A tryptophan sits among the helices of the site, with phenylalanine and isoleucine side chains for company. The target is the conjugal transfer protein TraJ from Erwiniaceae, possibly a single domain of it, and the binder is a 64-residue minibinder that faces it with two helices. No design here has been made or assayed, so every structure and binding effect is a prediction.

Target sequence: MAAVDPIVYAQLCKYFPALTPKQATNVCFYSIGANNQDISSLLEIAPVTVKKSLESVQKHFNTDSLPELKTVFWAGFTFRQICAKYSINCDELFTSLRTEALISLKPFFPELNKNQMLGAILYSVGFPAAEIAVKGRFSVAQIEQLLAEAMTAMGVASEILLRVLITSRFILDLC

Starting binder: MISNKKRIKKLIKFLEKDFKDMAKEIKKEIDSDNKPLAEFLLRALDKMQKFYEKFIIKFFGFYD

Computed backbone of the complex, before any changes:
Amino acid sequence: MAAVDPIVYAQLCKYFPALTPKQATNVCFYSIGANNQDISSLLEIAPVTVKKSLESVQKHFNTDSLPELKTVFWAGFTFRQICAKYSINCDELFTSLRTEALISLKPFFPELNKNQMLGAILYSVGFPAAEIAVKGRFSVAQIEQLLAEAMTAMGVASEILLRVLITSRFILDLC
Amino acid sequence: MISNKKRIKKLIKFLEKDFKDMAKEIKKEIDSDNKPLAEFLLRALDKMQKFYEKFIIKFFGFYD
């Protein structure tokens, strides 16, 4: 689309390398609040194609609902901005899950230890617990326990609220 | 095909509605005995909305 800033579009696609460019764009507009018909109009694609694209993104992030998908998108988008600000290589982090890459973010989460922080951030930006477990050399049960501990320490009762809280701390630093 | 100014206006209206709905949900949390968290999230919501509005505007190539 000639009317879209190509630098911002390329950044969006790089922020979510596991998604196709069409998927990343569709979920971005959906996360802003556009419904499938609005996205269809804005991008000139069939509404059924938008629906199938969003369903595929839901499956990729293992989310149970489109509202949950919105929180995952904003958490991921915001985290990428934080990584740029603090010179964190997000691609290396997501590939190797090294906690050392996150040490400059520890002041955002004084109530968490390093493993809790890693698990909370990665889960909030859309990594399924199984993927965190494999990459971090944890069991799924250990990741679930780390997430429960993080939720308790941060005073939230749900994974959606955990994502909103983490995103909120990052947004306040970016503003 | 609609203009980018109309696209921006539509998207900002959608965002405003989503953030109003989220603020209503957070206000219910104030009544649930977690007032410090709810007050923090309400303050952060205003900043989040403004941050995402700037993203929408930049995405369509305005406000260099």
């Amino acid at each position: 689309m000639a009317a879209v800033d190509p630098i911002v579009y390329a950044q969006l696609c790089k922020y979510f390398p596991a998604l196709t460019p069409k998927q990343a764009t569709n979920v971005c507009f959906y996360s802003i609040g556009a419904n499938n018909q609005d996205i269809s109009s804005l991008l000139e694609i069939a509404p059924v194609t938008v629906k199938k694209s969003l369903e595929s993104v839901q499956k990729h992030f293992n989310t149970d609902s489109l509202p949950e998908l919105k929180t995952v998108f904003w958490a991921g988008f915001t985290f990428r901005q934080i990584c740029a600000k603090y010179s964190i290589n997000c691609d290396e982090l997501f590939t190797s899950l090294r906690t050392e890459a996150l040490i400059s973010l520890k002041p955002f989460f004084p109530e968490l230890n390093k493993n809790q922080m890693l698990g909370a951030i990665l889960y909030s930006v859309g990594f399924p617990a199984a993927e965190i477990a494999v990459k971090g050399r944890f069991s799924v049960a250990q990741i679930e326990q780390l997430l429960a501990e993080a939720m308790t320490a941060m005073g939230v009762a749900s994974e959606i609220l955990l994502r909103v809280l983490i995103t909120s701390r990052f947004i306040l630093d970016l503003c | 095909m609609i203009s980018n100014k109309k696209r921006i206006k539509k998207l900002i209206k959608f965002l405003e509605k989503d953030f109003k709905d989220m603020a209503k949900e957070i206000k219910k949390e104030i009544d649930s005995d977690n007032k410090p968290l709810a007050e923090f999230l309400l303050r952060a919501l205003d900043k989040m909305q403004k941050f995402y509005e700037k993203f929408i505007i930049k995405f369509f190539g305005f406000y260099d």

Each trial makes substitutions in the incumbent, the best binder so far, and is compared with it.

## Trial 1: F14L/K58N

If F14L/K58N is introduced, binding is predicted to stay about the same. In the binder's first helix, F14 lies across target G33, A34 and D38, whereas leucine reaches only G33. Position 58, in the second helix, merely grazes the target with either side chain. The starting design remains the incumbent.

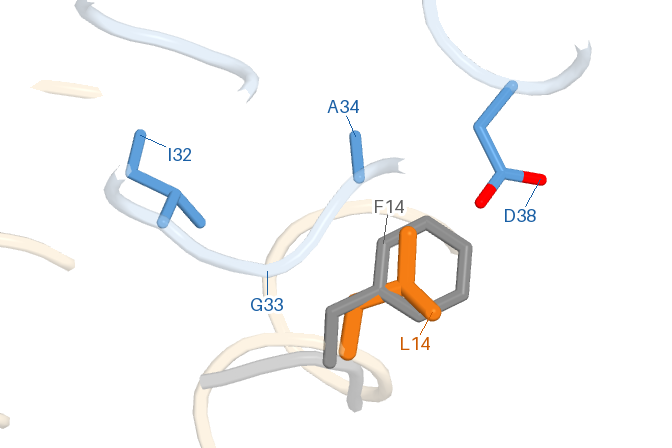
F14L near target I32, G33, A34 and D38, with the old side chain gray, the new one orange and target residues blue. Only one of the repeated predictions is pictured each time, with dashes for its possible hydrogen bonds; only those that persist from model to model count as bonds in the text.

## Trial 2: R7K/D18Q

Incorporating R7K/D18Q is expected to leave affinity essentially unaltered. Both sit in the first helix, where lysine leans on target L42 as arginine does. Glutamine trades the salt bridge between binder D18 and target K70 for hydrogen bonds to K70 and the target's S31 backbone, plausibly an even exchange. Neither is kept.

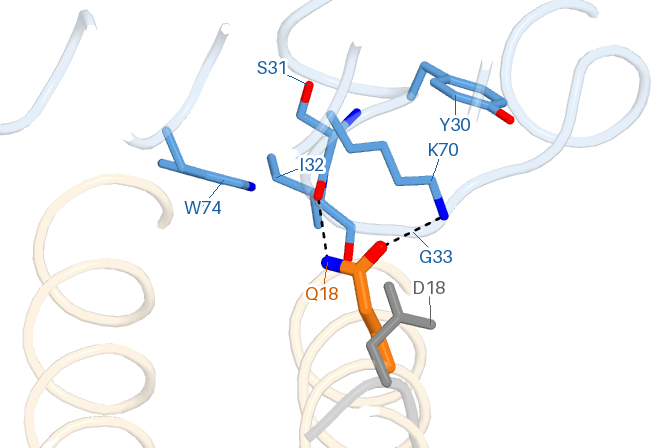
D18Q beside target S31, G33 and K70.

## Trial 3: N4Y

With N4Y introduced, computed affinity holds steady. Near the start of the first helix, asparagine only brushes target A3, and tyrosine finds no lasting partner. The ring seems to have little to bury itself against, and the incumbent stands.

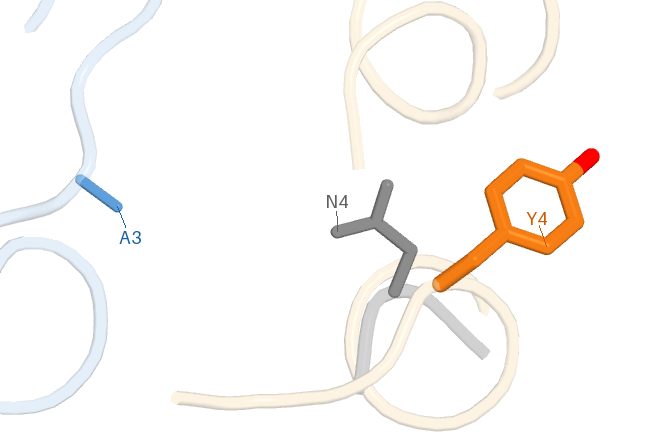
N4Y near target A3.

## Trial 4: L41A/M48Q

The L41A/M48Q variant is predicted to associate less readily than the incumbent. In the second helix, L41 covers target V164 and L165, and M48 meets target T167, S168 and I171. The variant cannot be placed reliably, so its contacts are unknown. Shrinking one hydrophobic side chain and making another polar could each be costly. Both are dropped.

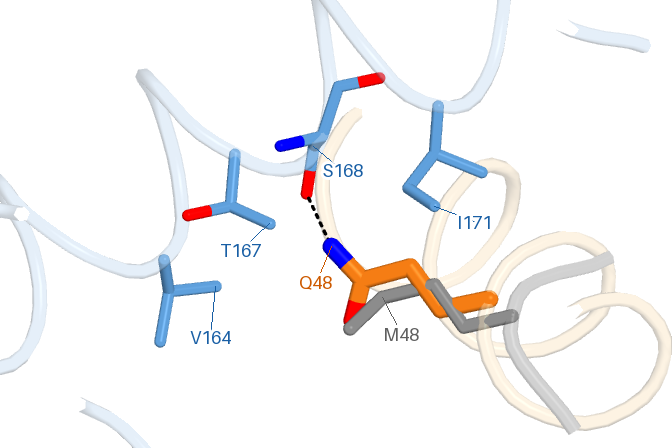
M48Q with target V164, T167, S168 and I171.

## Trial 5: F14L/F59Q

In this model, F14L/F59Q appears to leave the binder no better or worse at binding. Leucine 14 now touches only target A34. Late in the second helix, glutamine 59 keeps the phenylalanine's contact with target V8 but loses target L12. A new salt bridge from binder K10 to target D38 may offset the losses. The incumbent is unchanged.

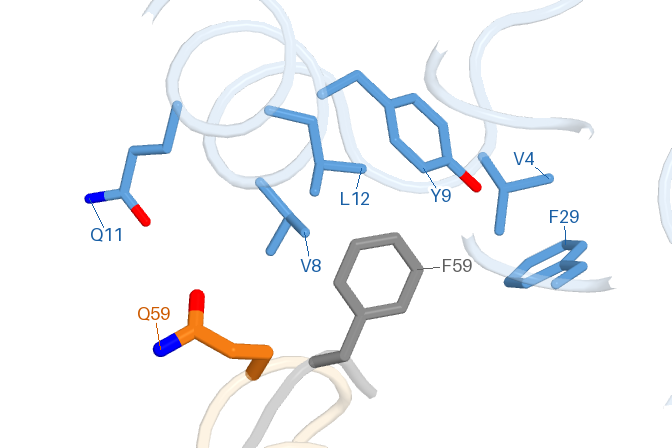
F59Q among target V4, V8, L12 and F29.

## Trial 6: Y52M

The Y52M variant is predicted to engage the target far more strongly than the incumbent. Tyrosine, in the second helix, touches target W74 and I171 and hydrogen-bonds to target T78. Methionine gives up that bond and settles among target I32, W74 and F77, suggesting that a flexible, nonpolar chain fits this hollow better than a rigid ring. Elsewhere, binder F19 reaches target W74, and binder R7 gains a salt bridge to target E44. Y52M is carried forward.

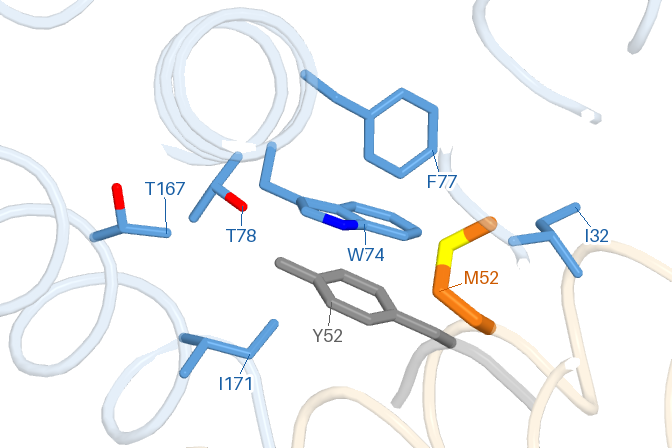
Y52M with target I32, W74, F77, T78 and I171.

## Trial 7: K47E

If K47E is introduced, binding is predicted to weaken sharply. Either side chain lies against target L172 and C175 from the second helix, so the contacts do not explain the drop. Charge might, since glutamate would sit near the acidic end of the target chain. Lysine stays.

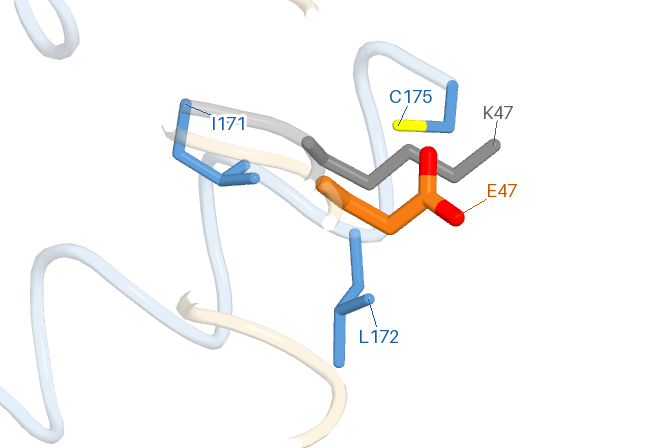
K47E beside target I171, L172 and C175.

## Trial 8: F60M

Incorporating F60M is expected to reduce affinity greatly. At the end of the second helix, phenylalanine spans target V4 and F29, while methionine keeps only F29. Binder R7 also loses its hold on target A2, L42 and E44. The broad ring may help organize this end of the interface, and it is retained.

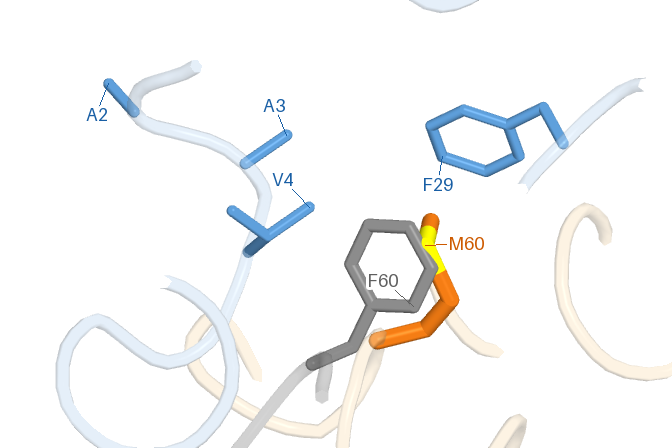
F60M near target A2, V4 and F29.

## Trial 9: M48L/Y63L

With M48L/Y63L introduced, computed affinity rises. Leucine 48 touches target W74 and I171, just as the incumbent's methionine does. In the binder's tail, Y63 hydrogen-bonds to target D5, whereas leucine has no steady partner. The contacts offer no clear reason for the gain, and neither substitution can be credited alone. Both enter the incumbent.

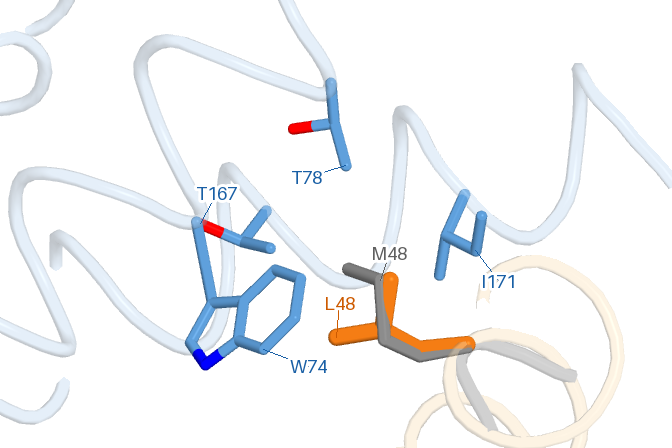
M48L with target W74, T167 and I171.

## Trial 10: L15V

The L15V variant is predicted to associate far less readily than the incumbent. In the first helix, L15 rests against target I32, and their backbones share a hydrogen bond. Valine keeps the side-chain contact but loses the bond, and binder F19 leaves target W74. Shorter, beta-branched and less suited to helices, valine may unsettle this stretch. Leucine stays.

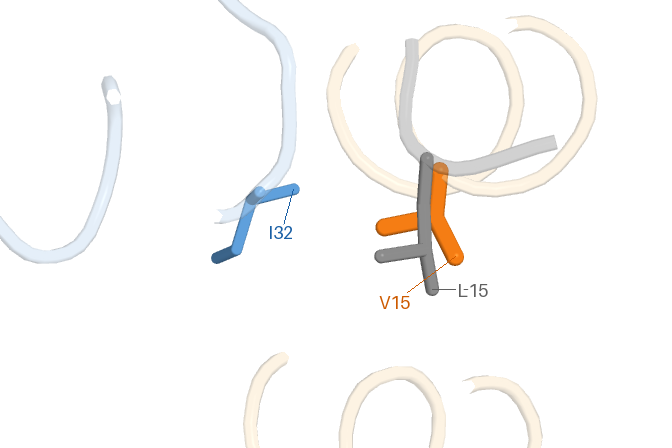
L15V next to target I32.

## Trial 11: F14A

In this model, F14A appears to leave the binder much worse at binding. Alanine retains only target G33 from the G33, A34 and D38 patch, and binder R7 loses its polar links to target L42 and E44. Leucine also covers less of the patch yet is tolerated in trials 1 and 5, albeit in an earlier design with other substitutions. Hydrophobic bulk may therefore matter more than aromaticity. F14 is kept.

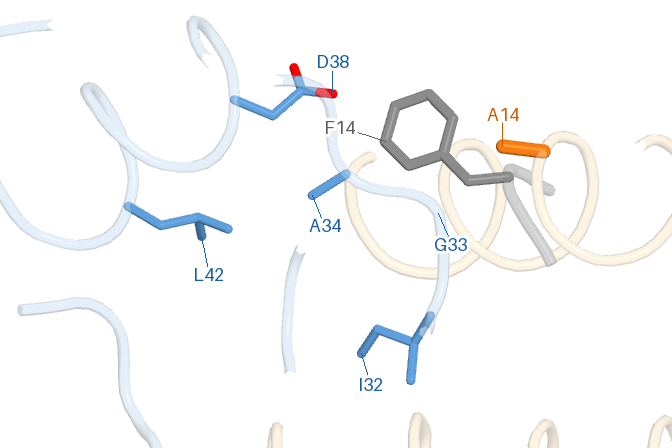
F14A over target G33, A34 and D38.

## Trial 12: F55G

The F55G variant is predicted to engage the target far less strongly than the incumbent. F55 projects from the second helix onto target V8 and F77, and with glycine no dependable bound arrangement emerges. Removing the ring probably leaves a void, and glycine may also loosen the helix. The substitution is discarded.

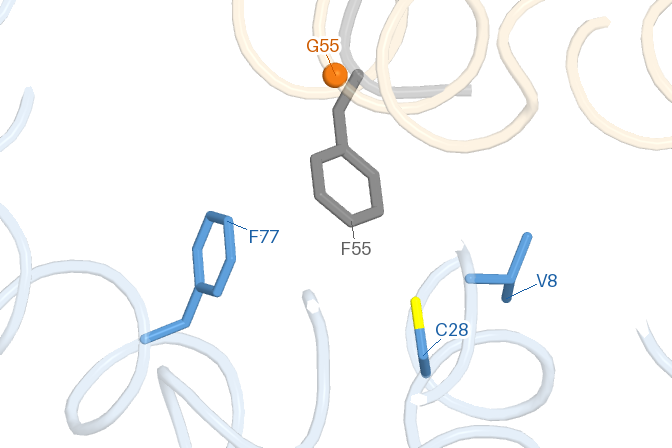
F55G with target V8, C28 and F77.

## Trial 13: M52Q/F60H

If M52Q/F60H is introduced, binding is predicted to weaken severely. Glutamine 52 keeps target W74 but loses I32 and F77, while histidine 60 keeps target F29 but loses V4. Both put polar groups against nonpolar surface, though this trial cannot apportion the cost. The incumbent stands.

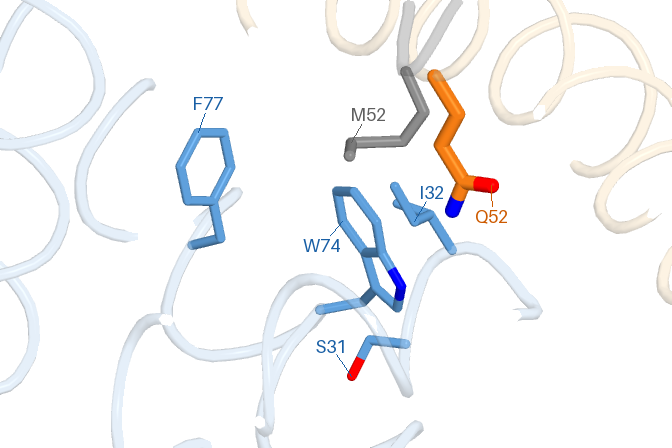
M52Q, from the double variant, near target I32, W74 and F77.

## Trial 14: M52Q

Incorporating M52Q alone is expected to cut affinity steeply. Contact again shrinks to target W74, and binder F19 slips off that same ring. This substitution thus suffices for a large loss. Glutamine is about as long and flexible as methionine, so its polar amide is the likely problem. Methionine stays.

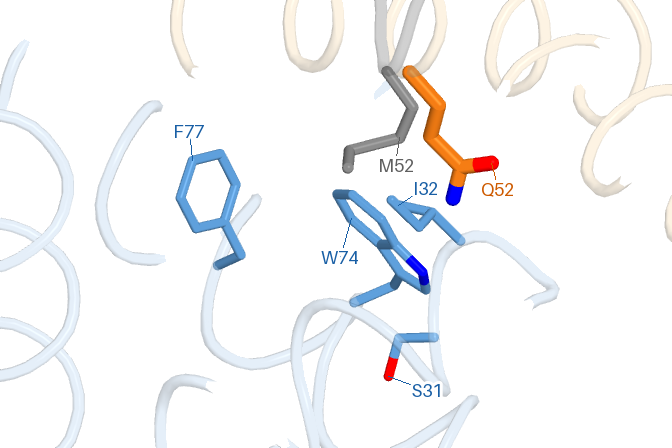
M52Q alone, with target S31, I32, W74 and F77.

## Trial 15: F40Y

With F40Y introduced, computed affinity goes up. Early in the second helix, either ring lies along target L165, S168, R169 and L172. The hydroxyl may suit this partly polar surface, but no new hydrogen bond appears, so the contacts leave the gain unexplained. F40Y joins the incumbent.

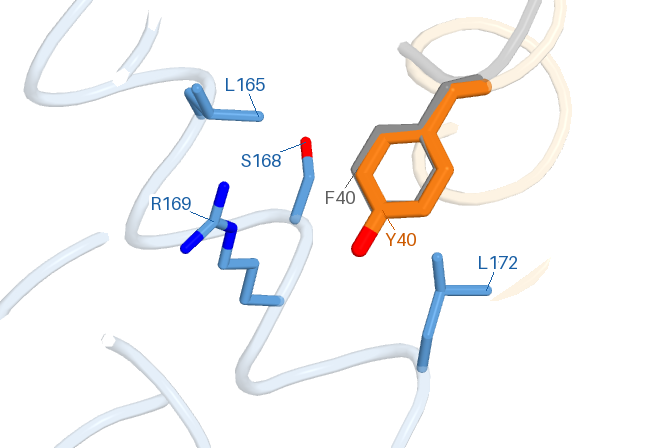
F40Y against target L165, S168, R169 and L172.

## Trial 16: R7K

The R7K variant is predicted to associate less readily than the incumbent. Lysine preserves the contacts with target A2 and L42, including a hydrogen bond to the L42 backbone, but loses the salt bridge to target E44. Arginine's longer reach probably allows that pairing. The starting design lacks this bridge, which may be why R7K/D18Q shows no cost in trial 2. Arginine stays.

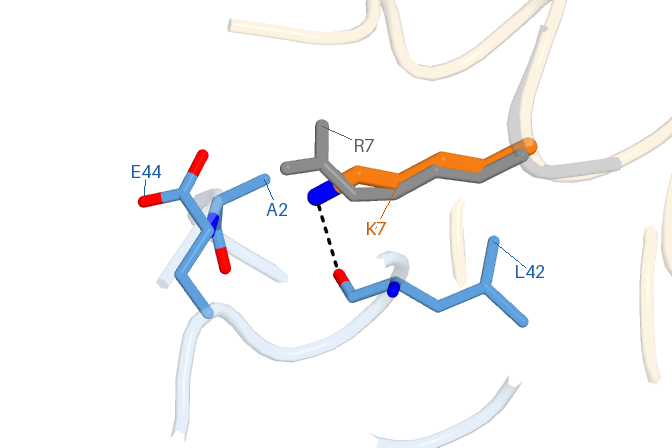
R7K near target A2, L42 and E44.

## The final design

The best design comes from trial 15 and carries F40Y/M48L/Y52M/Y63L. It is predicted to bind far better than the start, with a confidently modelled interface.

Final binder: MISNKKRIKKLIKFLEKDFKDMAKEIKKEIDSDNKPLAEYLLRALDKLQKFMEKFIIKFFGFLD

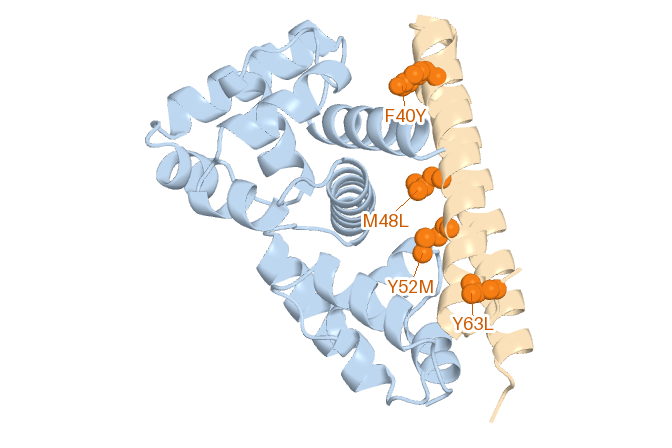
The final complex, with the target pale blue, the binder pale orange and side chains that differ from the start shown as orange spheres.

## What this target wants

The predictions favor a hydrophobic second helix. At its center, binder position 52 does best with methionine, flexible and nonpolar, against target I32, W74 and F77. Phenylalanines at binder positions 55 and 60 cover target V8 and F77, and V4 and F29, respectively. Binder L41, L48 and F51 extend the face along the target's last helix, though none is tested alone. There, tyrosine is favored over phenylalanine at binder position 40, and lysine over glutamate at 47.

In the first helix, the predictions favor leucine at 15 against target I32, a bulky hydrophobe at 14 over the target's G33–A34 loop, and arginine at 7 to reach target E44. Binder positions 4, 18, 58 and 59 look more forgiving, at least in the starting design.

The changes to avoid are glutamine or a return to tyrosine at 52, charge reversal at 47, smaller side chains at 7, 15, 55 or 60, alanine at 14, and the L41A/M48Q pair.